Interviewer: The target is an SH3 domain-containing protein from Streptomyces: MGMRQMKRKAGAVLVATALLTGVSGFAAASSAQAAEAATCWGTNVTNNSSLETTMKGTYNLKVGVGTVCGNVRSVSTGSTFYVWCGAINPDSGVLWFLGRVKGDPTSKIGYMSSDNLNYVSGTWSYC

The starting nanobody, numbered sequentially along its chain, is: DVQLVESGGGLVQPGGSLRLSCAASESISPLNVMAWYRQGPGEQRELVAVITNQGQTRYADSVKGRFTISRDNAKNMVYLLMSNLRPEDTAVYYCNRNGRTPWGQGTQVTVSS

The predicted pose of the binder on its target:
């Protein structure tokens, strides 16, 4: 089950607001403006889930937990996404899933926002 | 949009207990988590506790062993049982779905002698 749960380097969310988090590195996302930067969060890599989903639309698979993270690749509407584990972005509170796209010959894993997915079957656990 | 209404806050002495409630206007997707956040005076909002639709829970280190998040999916309710409260737990507490807007107005918890 990975490292200390939400313990990652903290960043900024939008609006010029000083991000102040506890020792866990949380950043609250009220109306904050990230004038300088938002943080791309990571997780340990583990496959402890059976959740199967499909893409609601065409979105990028990300290298980390957050929209500010770099892209692995575009994933088309209707593609099956197999979930390995989930993590909450500590800045935005959004649930993201680490997983892989069915049939991808590169077998690359990456992060997808739960908002981009339709439920198919199974369950998920934290990374 | 799902509307969330927090309640159950109040003034309590150190060492006391409170139970917060969050009523959701409709069922929450199995892909969403429900969470409690808090924002103290002059502080940023911080994550306190999370519960999945399967009942799995996670807590901030500052509240582990003292706070319990739970949910009743049939009633679209999420709860936060707070025990052994300390002055540093004083904050406005917010219930939230998957970190997305809209946020409710929150419920004030004040721990003071």
């Amino acid at each position: 089950m990975g490292m200390r749960q939400m313990k990652r380097k903290a960043g900024a969310v939008l609006v010029a607001t000083a991000l102040l988090t506890g020792v866990s590195g949380f950043a609250a996302a009220s109306s904050a403006q990230a004038a300088e930067a938002a943080t791309c969060w990571g997780t340990n890599v583990t496959n402890n889930s059976s959740l199967e989903t499909t893409m609601k639309g065409t979105y990028n698979l990300k290298v980390g937990v957050g929209t500010v993270c770099g892209n692995v690749r575009s994933v088309s509407t209707g593609s099956t996404f197999y979930v390995w584990c989930g993590a909450i972005n500590p800045d935005s509170g959004v649930l993201w899933f680490l997983g892989r796209v069915k049939g991808d010959p590169t077998s690359k894993i990456g992060y997808m926002s739960s908002d981009n997915l339709n439920y198919v079957s199974g369950t998920w656990s934290y990374c | 949009d799902v509307q969330l209404v927090e309640s159950g806050g109040g003034l309590v002495q150190p060492g006391g207990s409170l139970r917060l409630s969050c009523a959701a206007s409709e069922s929450i997707s199995p892909l969403n988590v429900m969470a409690w956040y808090r924002q103290g005076p002059g502080e940023q909002r911080e994550l306190v506790a999370v519960i999945t639709n399967q009942g799995q829970t996670r807590y901030a280190d500052s509240v582990k062993g003292r706070f319990t998040i739970s949910r009743d999916n049939a009633k679209n309710m999420v709860y936060l049982l707070m025990s052994n409260l300390r002055p540093e737990d004083t904050a406005v507490y917010y219930c939230n779905r998957n970190g997305r807007t809209p946020w409710g107005q929150g419920t004030q918890v004040t721990v003071s002698s």

All structures and outcomes here are computed predictions, not measurements.

Take L to Q at position 31, in the binder's CDR1, where leucine rests against target L51, F97, L117, N118 and Y119. Is this mutant predicted to bind less well than the start?

Designer: Yes, far less well. No reliable pose emerges, probably because a polar amide suits that largely hydrophobic patch poorly. The starting design remains the incumbent.

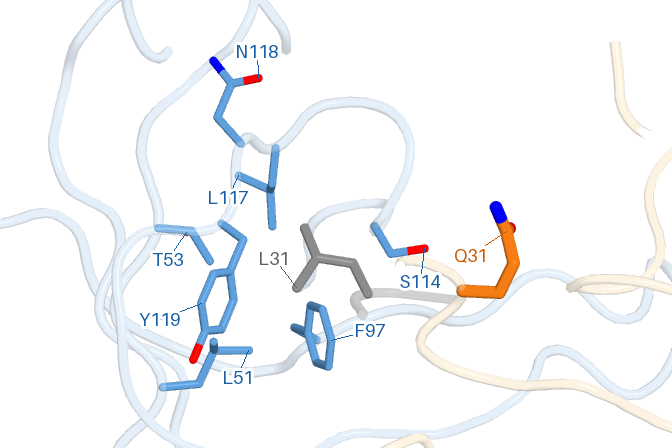
L to Q at position 31 near target F97 and Y119, with the old side chain gray, the new orange and target residues blue. The close-ups each come from a single predicted structure, whose polar contacts are dashed; the text counts only contacts that most of the models share.

Interviewer: Binder N53, in CDR2, has no steady contact with the target. Would you expect N to M at position 53 to loosen the hold?

Designer: No, the predicted hold is about the same, so N53 stays. Methionine finds no lasting partner either. The pose shifts, and contacts gained and lost elsewhere may cancel out.

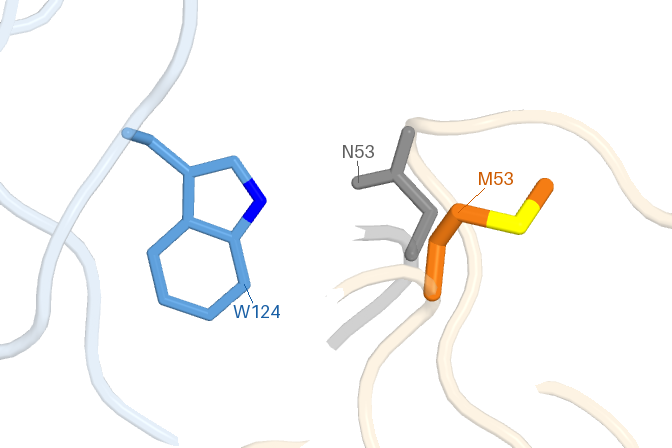
N to M at position 53, with target W124.

Interviewer: What's the likely effect of L to W at position 31, on the patch around target F97?

Designer: Likely a large loss in binding, with no dependable placement. Tryptophan is hydrophobic but may be too bulky here.

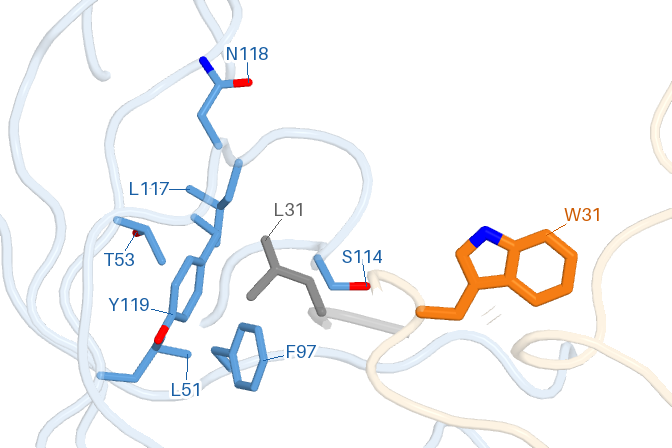
L to W at position 31, with target L51, F97 and Y119.

Interviewer: On that same patch, does L to V at position 31 weaken predicted binding?

Designer: No, it binds about as well in the model, and the incumbent stays. In a shifted pose, valine keeps target L51, F97 and Y119 but loses L117 and N118. Its backbone gains a hydrogen bond to target S114. A smaller aliphatic group apparently covers enough of the patch.

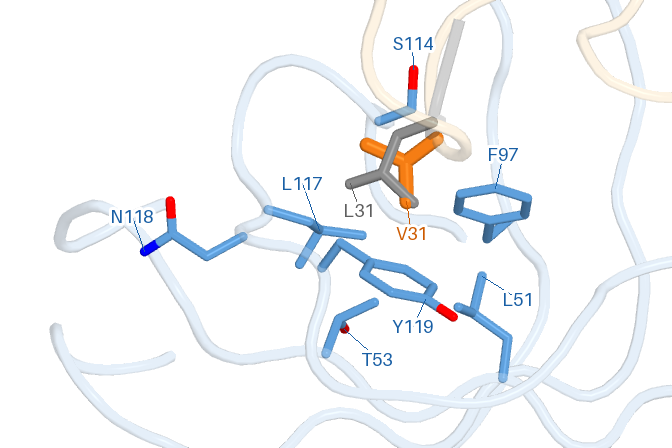
L to V at position 31, with target F97, S114 and Y119.

Interviewer: Now combine P to I at position 30, V to A at position 33 and R to S at position 100. In CDR1, the proline touches target Y119 and the valine target I88, L95 and W124. The CDR3 arginine meets target V94 and forms a salt bridge with D115. Would you expect a looser hold?

Designer: Yes, a much looser one is predicted, with no trustworthy pose. Losing hydrophobic bulk or the salt bridge could matter, but no mutation can be singled out.

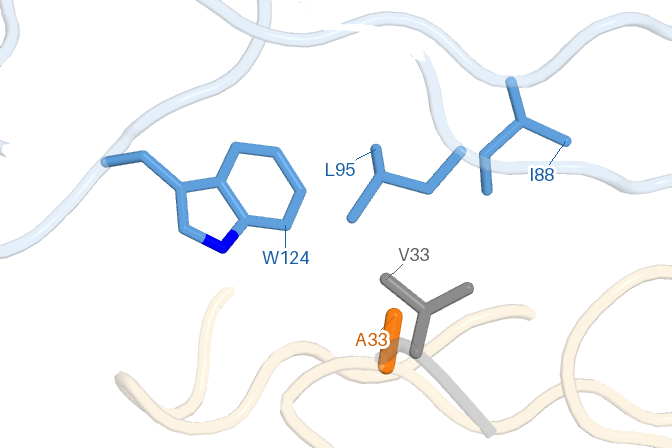
V to A at position 33, with target I88, L95 and W124.

Interviewer: Binder G99, in CDR3, shares a backbone hydrogen bond with target G93. What's the likely effect of G to D at position 99?

Designer: Likely a large loss in binding. The pose is uncertain, but aspartate might crowd this close approach or repel target D115.

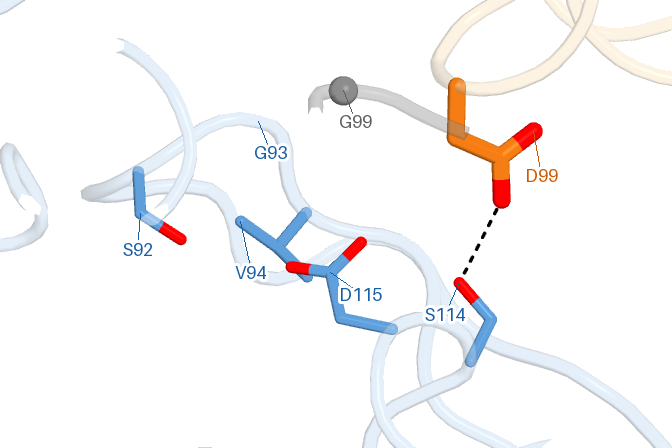
G to D at position 99, with target G93 and D115.

Interviewer: R to F at position 100 replaces the partner of target V94 and D115. Is that mutant expected to bind less well?

Designer: Yes, far less well, and the model cannot place it reliably. Phenylalanine cannot form the salt bridge, a plausible cause.

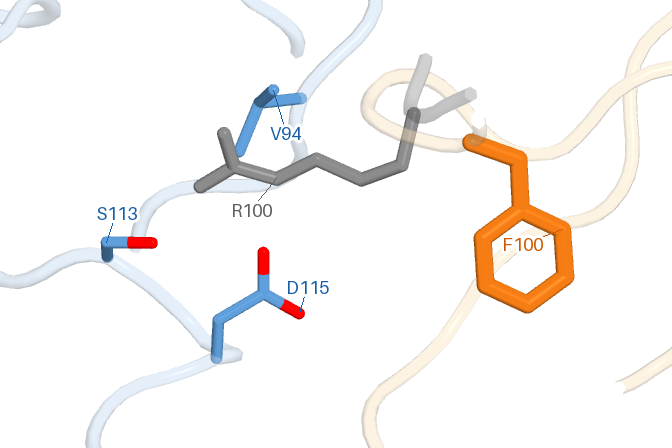
R to F at position 100, with target V94 and D115.

Interviewer: Binder N98, in CDR3, hydrogen-bonds to target S114, D115 and the L95 backbone. Would you expect N to H at position 98 to loosen the hold?

Designer: Yes, it is predicted to loosen, leaving the pose in doubt. A ring probably cannot reproduce the small amide's hydrogen-bond geometry.

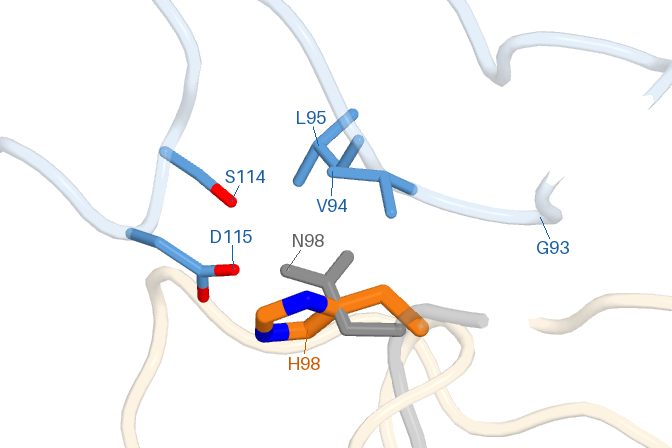
N to H at position 98, with target L95, S114 and D115.

Interviewer: Binder R58, in CDR2, lies against target Y126. What's the likely effect of R to L at position 58?

Designer: Likely a gain in binding, and this mutant becomes the incumbent. Leucine meets target M3 and I88 as the pose shifts. The backbone of binder L31 now hydrogen-bonds to target S114, and binder Q54 to the target W124 backbone, though binder V33 loses that tryptophan. The benefit may come from this resettling as much as from leucine's nonpolar contacts.

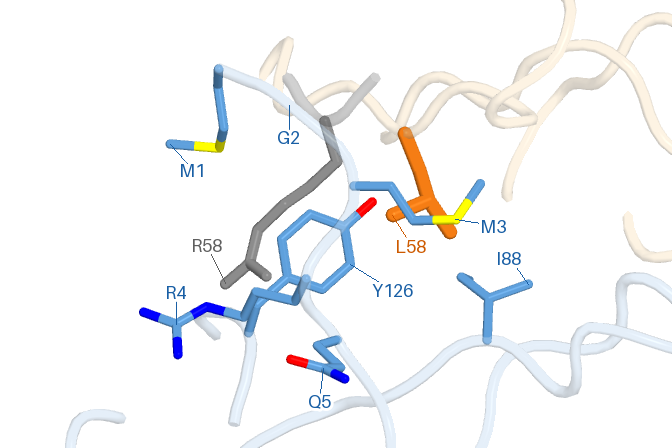
R to L at position 58, with target M3, I88 and Y126.

Interviewer: Binder L31 now has both its hydrophobic patch and that bond to target S114. Does L to I at position 31 weaken predicted binding?

Designer: Yes, greatly, and no convincing pose remains. The contacts don't explain so large an effect, especially as valine was tolerated earlier.

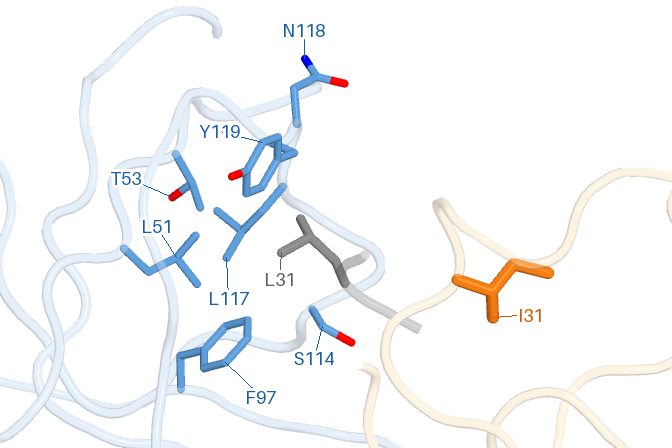
L to I at position 31, with target F97, S114 and Y119.

Interviewer: Binder Q54, in CDR2, touches target T123 and bonds to the W124 backbone. Would you expect Q to R at position 54 to loosen the hold?

Designer: Yes, the modelled hold loosens sharply, with no clear placement. A longer, charged side chain may fail to preserve that hydrogen bond.

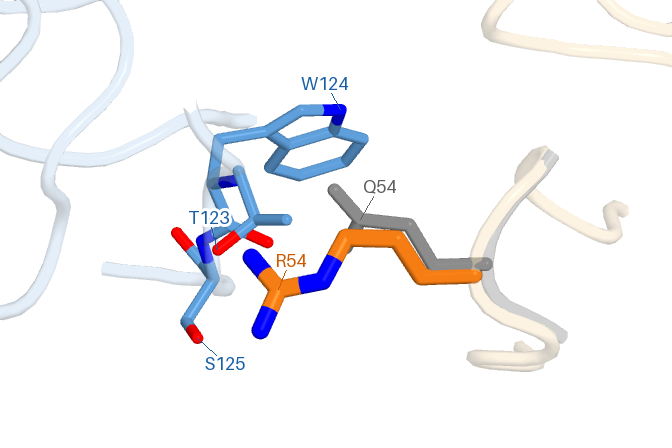
Q to R at position 54, with target T123 and W124.

Interviewer: Binder Q56, also in CDR2, now leans on target Y126. What's the likely effect of Q to W at position 56?

Designer: Likely a loss in binding. The pose is unresolved, but the indole may be too large beside the target's terminal loop.

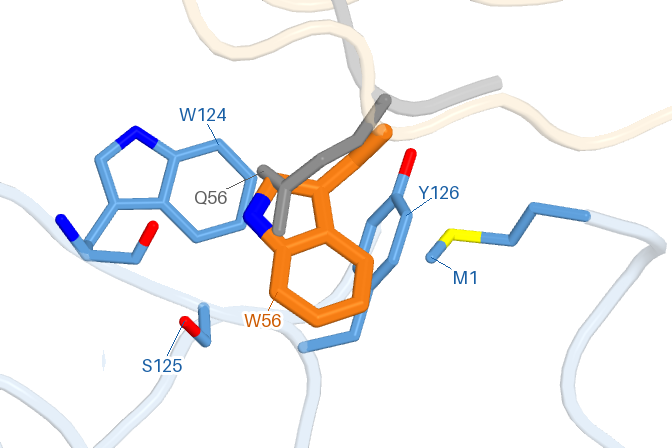
Q to W at position 56, with target S125 and Y126.

Interviewer: Consider L to K at position 31, N to Q at position 32 and R to S at position 100. The leucine covers the hydrophobic patch, the CDR1 asparagine grazes target D115, and the arginine pairs with D115 while near positively charged target K56. Is weaker binding predicted?

Designer: Yes, far weaker, without a credible pose. A charge on the patch and a missing salt bridge are both suspects, but their effects aren't separable.

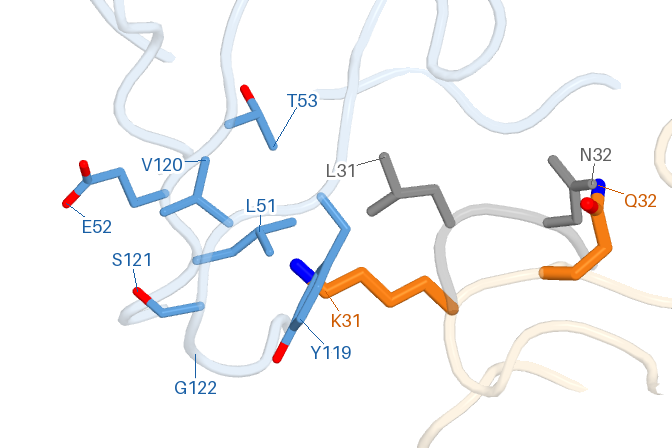
L to K at position 31 and N to Q at position 32, with target L51 and Y119.

Interviewer: Take L to F at position 31, T to L at position 52 and R to Q at position 100. Besides the patch and salt bridge, this involves a CDR2 threonine touching target W124 and Y126. Would you expect a looser hold?

Designer: Yes, much looser in the prediction, and the placement is unreliable. Added bulk, lost charge or both could be responsible.

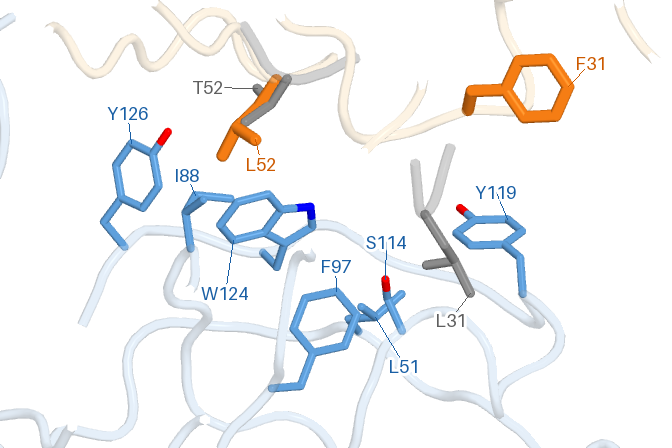
L to F at position 31 and T to L at position 52, with target F97, W124 and Y126.

Interviewer: What's the likely effect of L to I at position 31, T to S at position 52 and T to A at position 57? The first two touch the surfaces just described, while binder T57, in CDR2, only brushes target M1 and Y126.

Designer: Likely a large gain in binding, and all three enter the incumbent. Isoleucine sits against target L51, F97, L117 and Y119, serine touches target W124, and alanine has no steady partner. Binder V33 regains target W124, binder L58 reaches target Y126, and the binder's Q56 backbone bonds to that tyrosine, although binder Q54 loses its hydrogen bond.

Isoleucine alone was strongly unfavorable, so context matters. Perhaps the smaller CDR2 side chains let both loops settle differently.

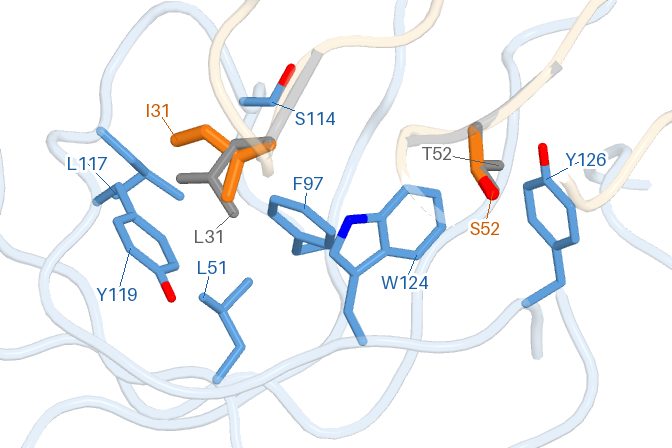
L to I at position 31 and T to S at position 52, with target F97, Y119 and W124.

Interviewer: Next is P to F at position 30, I to Y at position 31 and Q to W at position 56. The proline touches target Y119 and bonds through its backbone to W124, the isoleucine covers the patch, and the glutamine engages target Y126. Is this mutant predicted to bind less well?

Designer: Yes, far less well, with no settled pose. Three aromatic replacements may overcrowd the interface. Only the tryptophan has appeared alone, and it was unfavorable in an earlier incumbent.

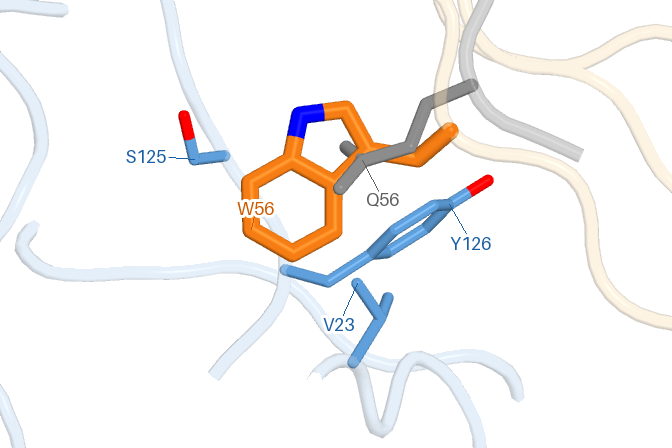
Q to W at position 56, with target V23, S125 and Y126.

Interviewer: Would you expect I to L at position 31, S to T at position 52 and L to R at position 58 to loosen the hold? The current residues touch the target's hydrophobic patch, W124 and Y126, respectively.

Designer: Yes, the predicted hold loosens greatly. Each restored residue still reaches the same surface, but the pose shifts. Binder P30 loses its bond to target W124, and binder Q56 loses target Y126 altogether, which may explain the cost. This mutant is the start plus A57, so that alanine seems insufficient by itself.

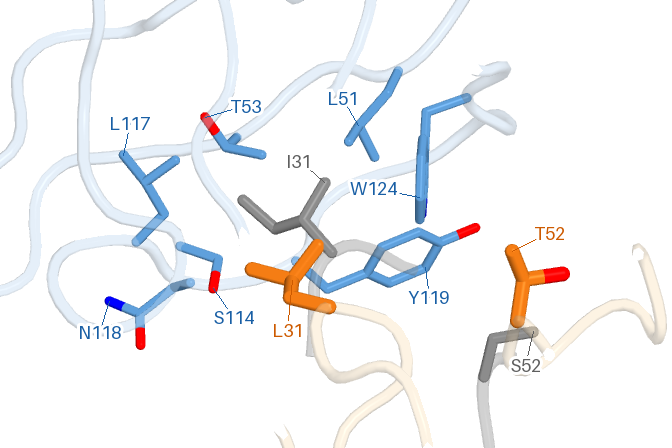
I to L at position 31 and S to T at position 52, with target L51, Y119 and W124.

Interviewer: Binder Q56 rests on target Y126 and bonds to it through its own backbone. What's the likely effect of Q to E at position 56?

Designer: Likely a gain in binding, making this the incumbent. Glutamate keeps those contacts, touches target S125, and adds hydrogen bonds to S125 and the Y126 backbone. The backbone of binder S52 also bonds to target Y126. A similarly sized carboxylate is a stronger hydrogen-bond acceptor, which probably suits this loop.

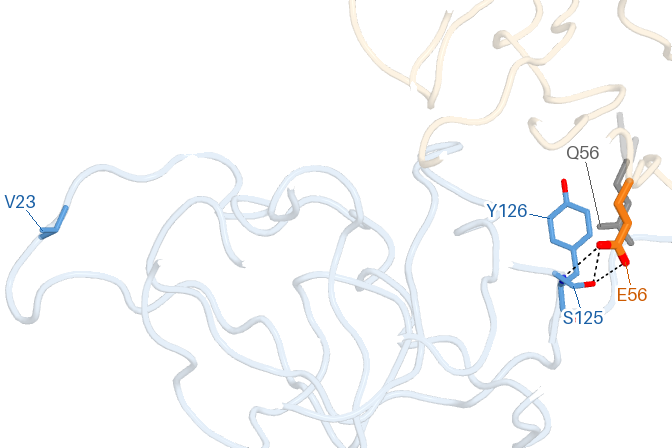
Q to E at position 56, with target S125 and Y126.

Interviewer: Binder L58 now touches target M3 and Y126. Does L to R at position 58 weaken predicted binding?

Designer: No, it is expected to bind about as well, so leucine stays. Arginine keeps both partners and adds target M1 and G2. Its long aliphatic stem may stand in for leucine in this setting.

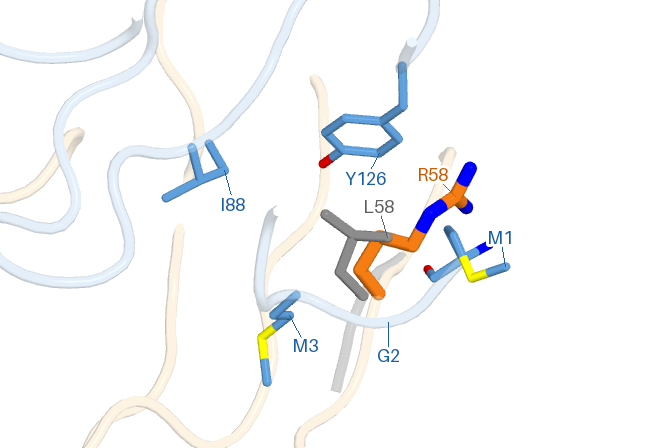
L to R at position 58, with target M1, G2, M3 and Y126.

Interviewer: Which design comes out best overall?

Designer: The one carrying I31, S52, E56, A57 and L58, predicted to bind far better than the start, with a confidently modelled interface: DVQLVESGGGLVQPGGSLRLSCAASESISPINVMAWYRQGPGEQRELVAVISNQGEALYADSVKGRFTISRDNAKNMVYLLMSNLRPEDTAVYYCNRNGRTPWGQGTQVTVSS

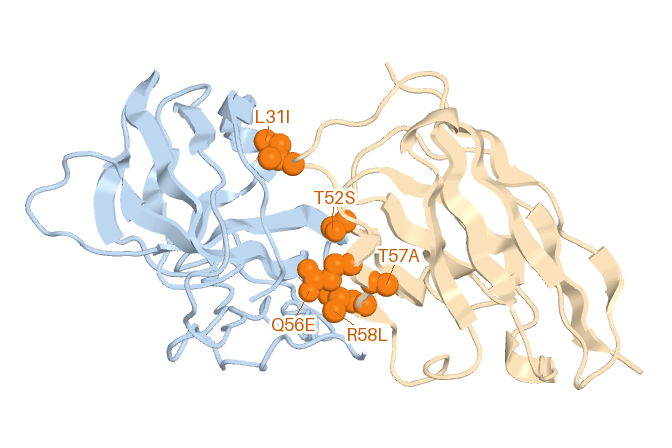
The final complex, with the target pale blue, the binder pale orange and side chains that differ from the start as orange spheres.

Interviewer: So what does this target want from a binder?

Designer: In CDR1, the predictions favor a modest aliphatic side chain at position 31 against target L51, F97, L117 and Y119, with the best choice depending on CDR2. Binder P30 and V33 flank it, together reaching target Y119, I88, L95 and W124.

In CDR2, they favor a close fit along target T123 to Y126, with glutamine at 54, glutamate accepting hydrogen bonds at 56, and small residues at 52 and 57, supported only as a set with binder I31. Leucine at 58 helps initially, though arginine does about as well in the final setting. In CDR3, they favor keeping asparagine at 98 for target S114, glycine at 99, and arginine at 100 for target D115.

The predictions argue against polar or aromatic residues at binder position 31, arginine at 54, tryptophan at 56, histidine at 98, aspartate at 99, and giving up the salt bridge at 100.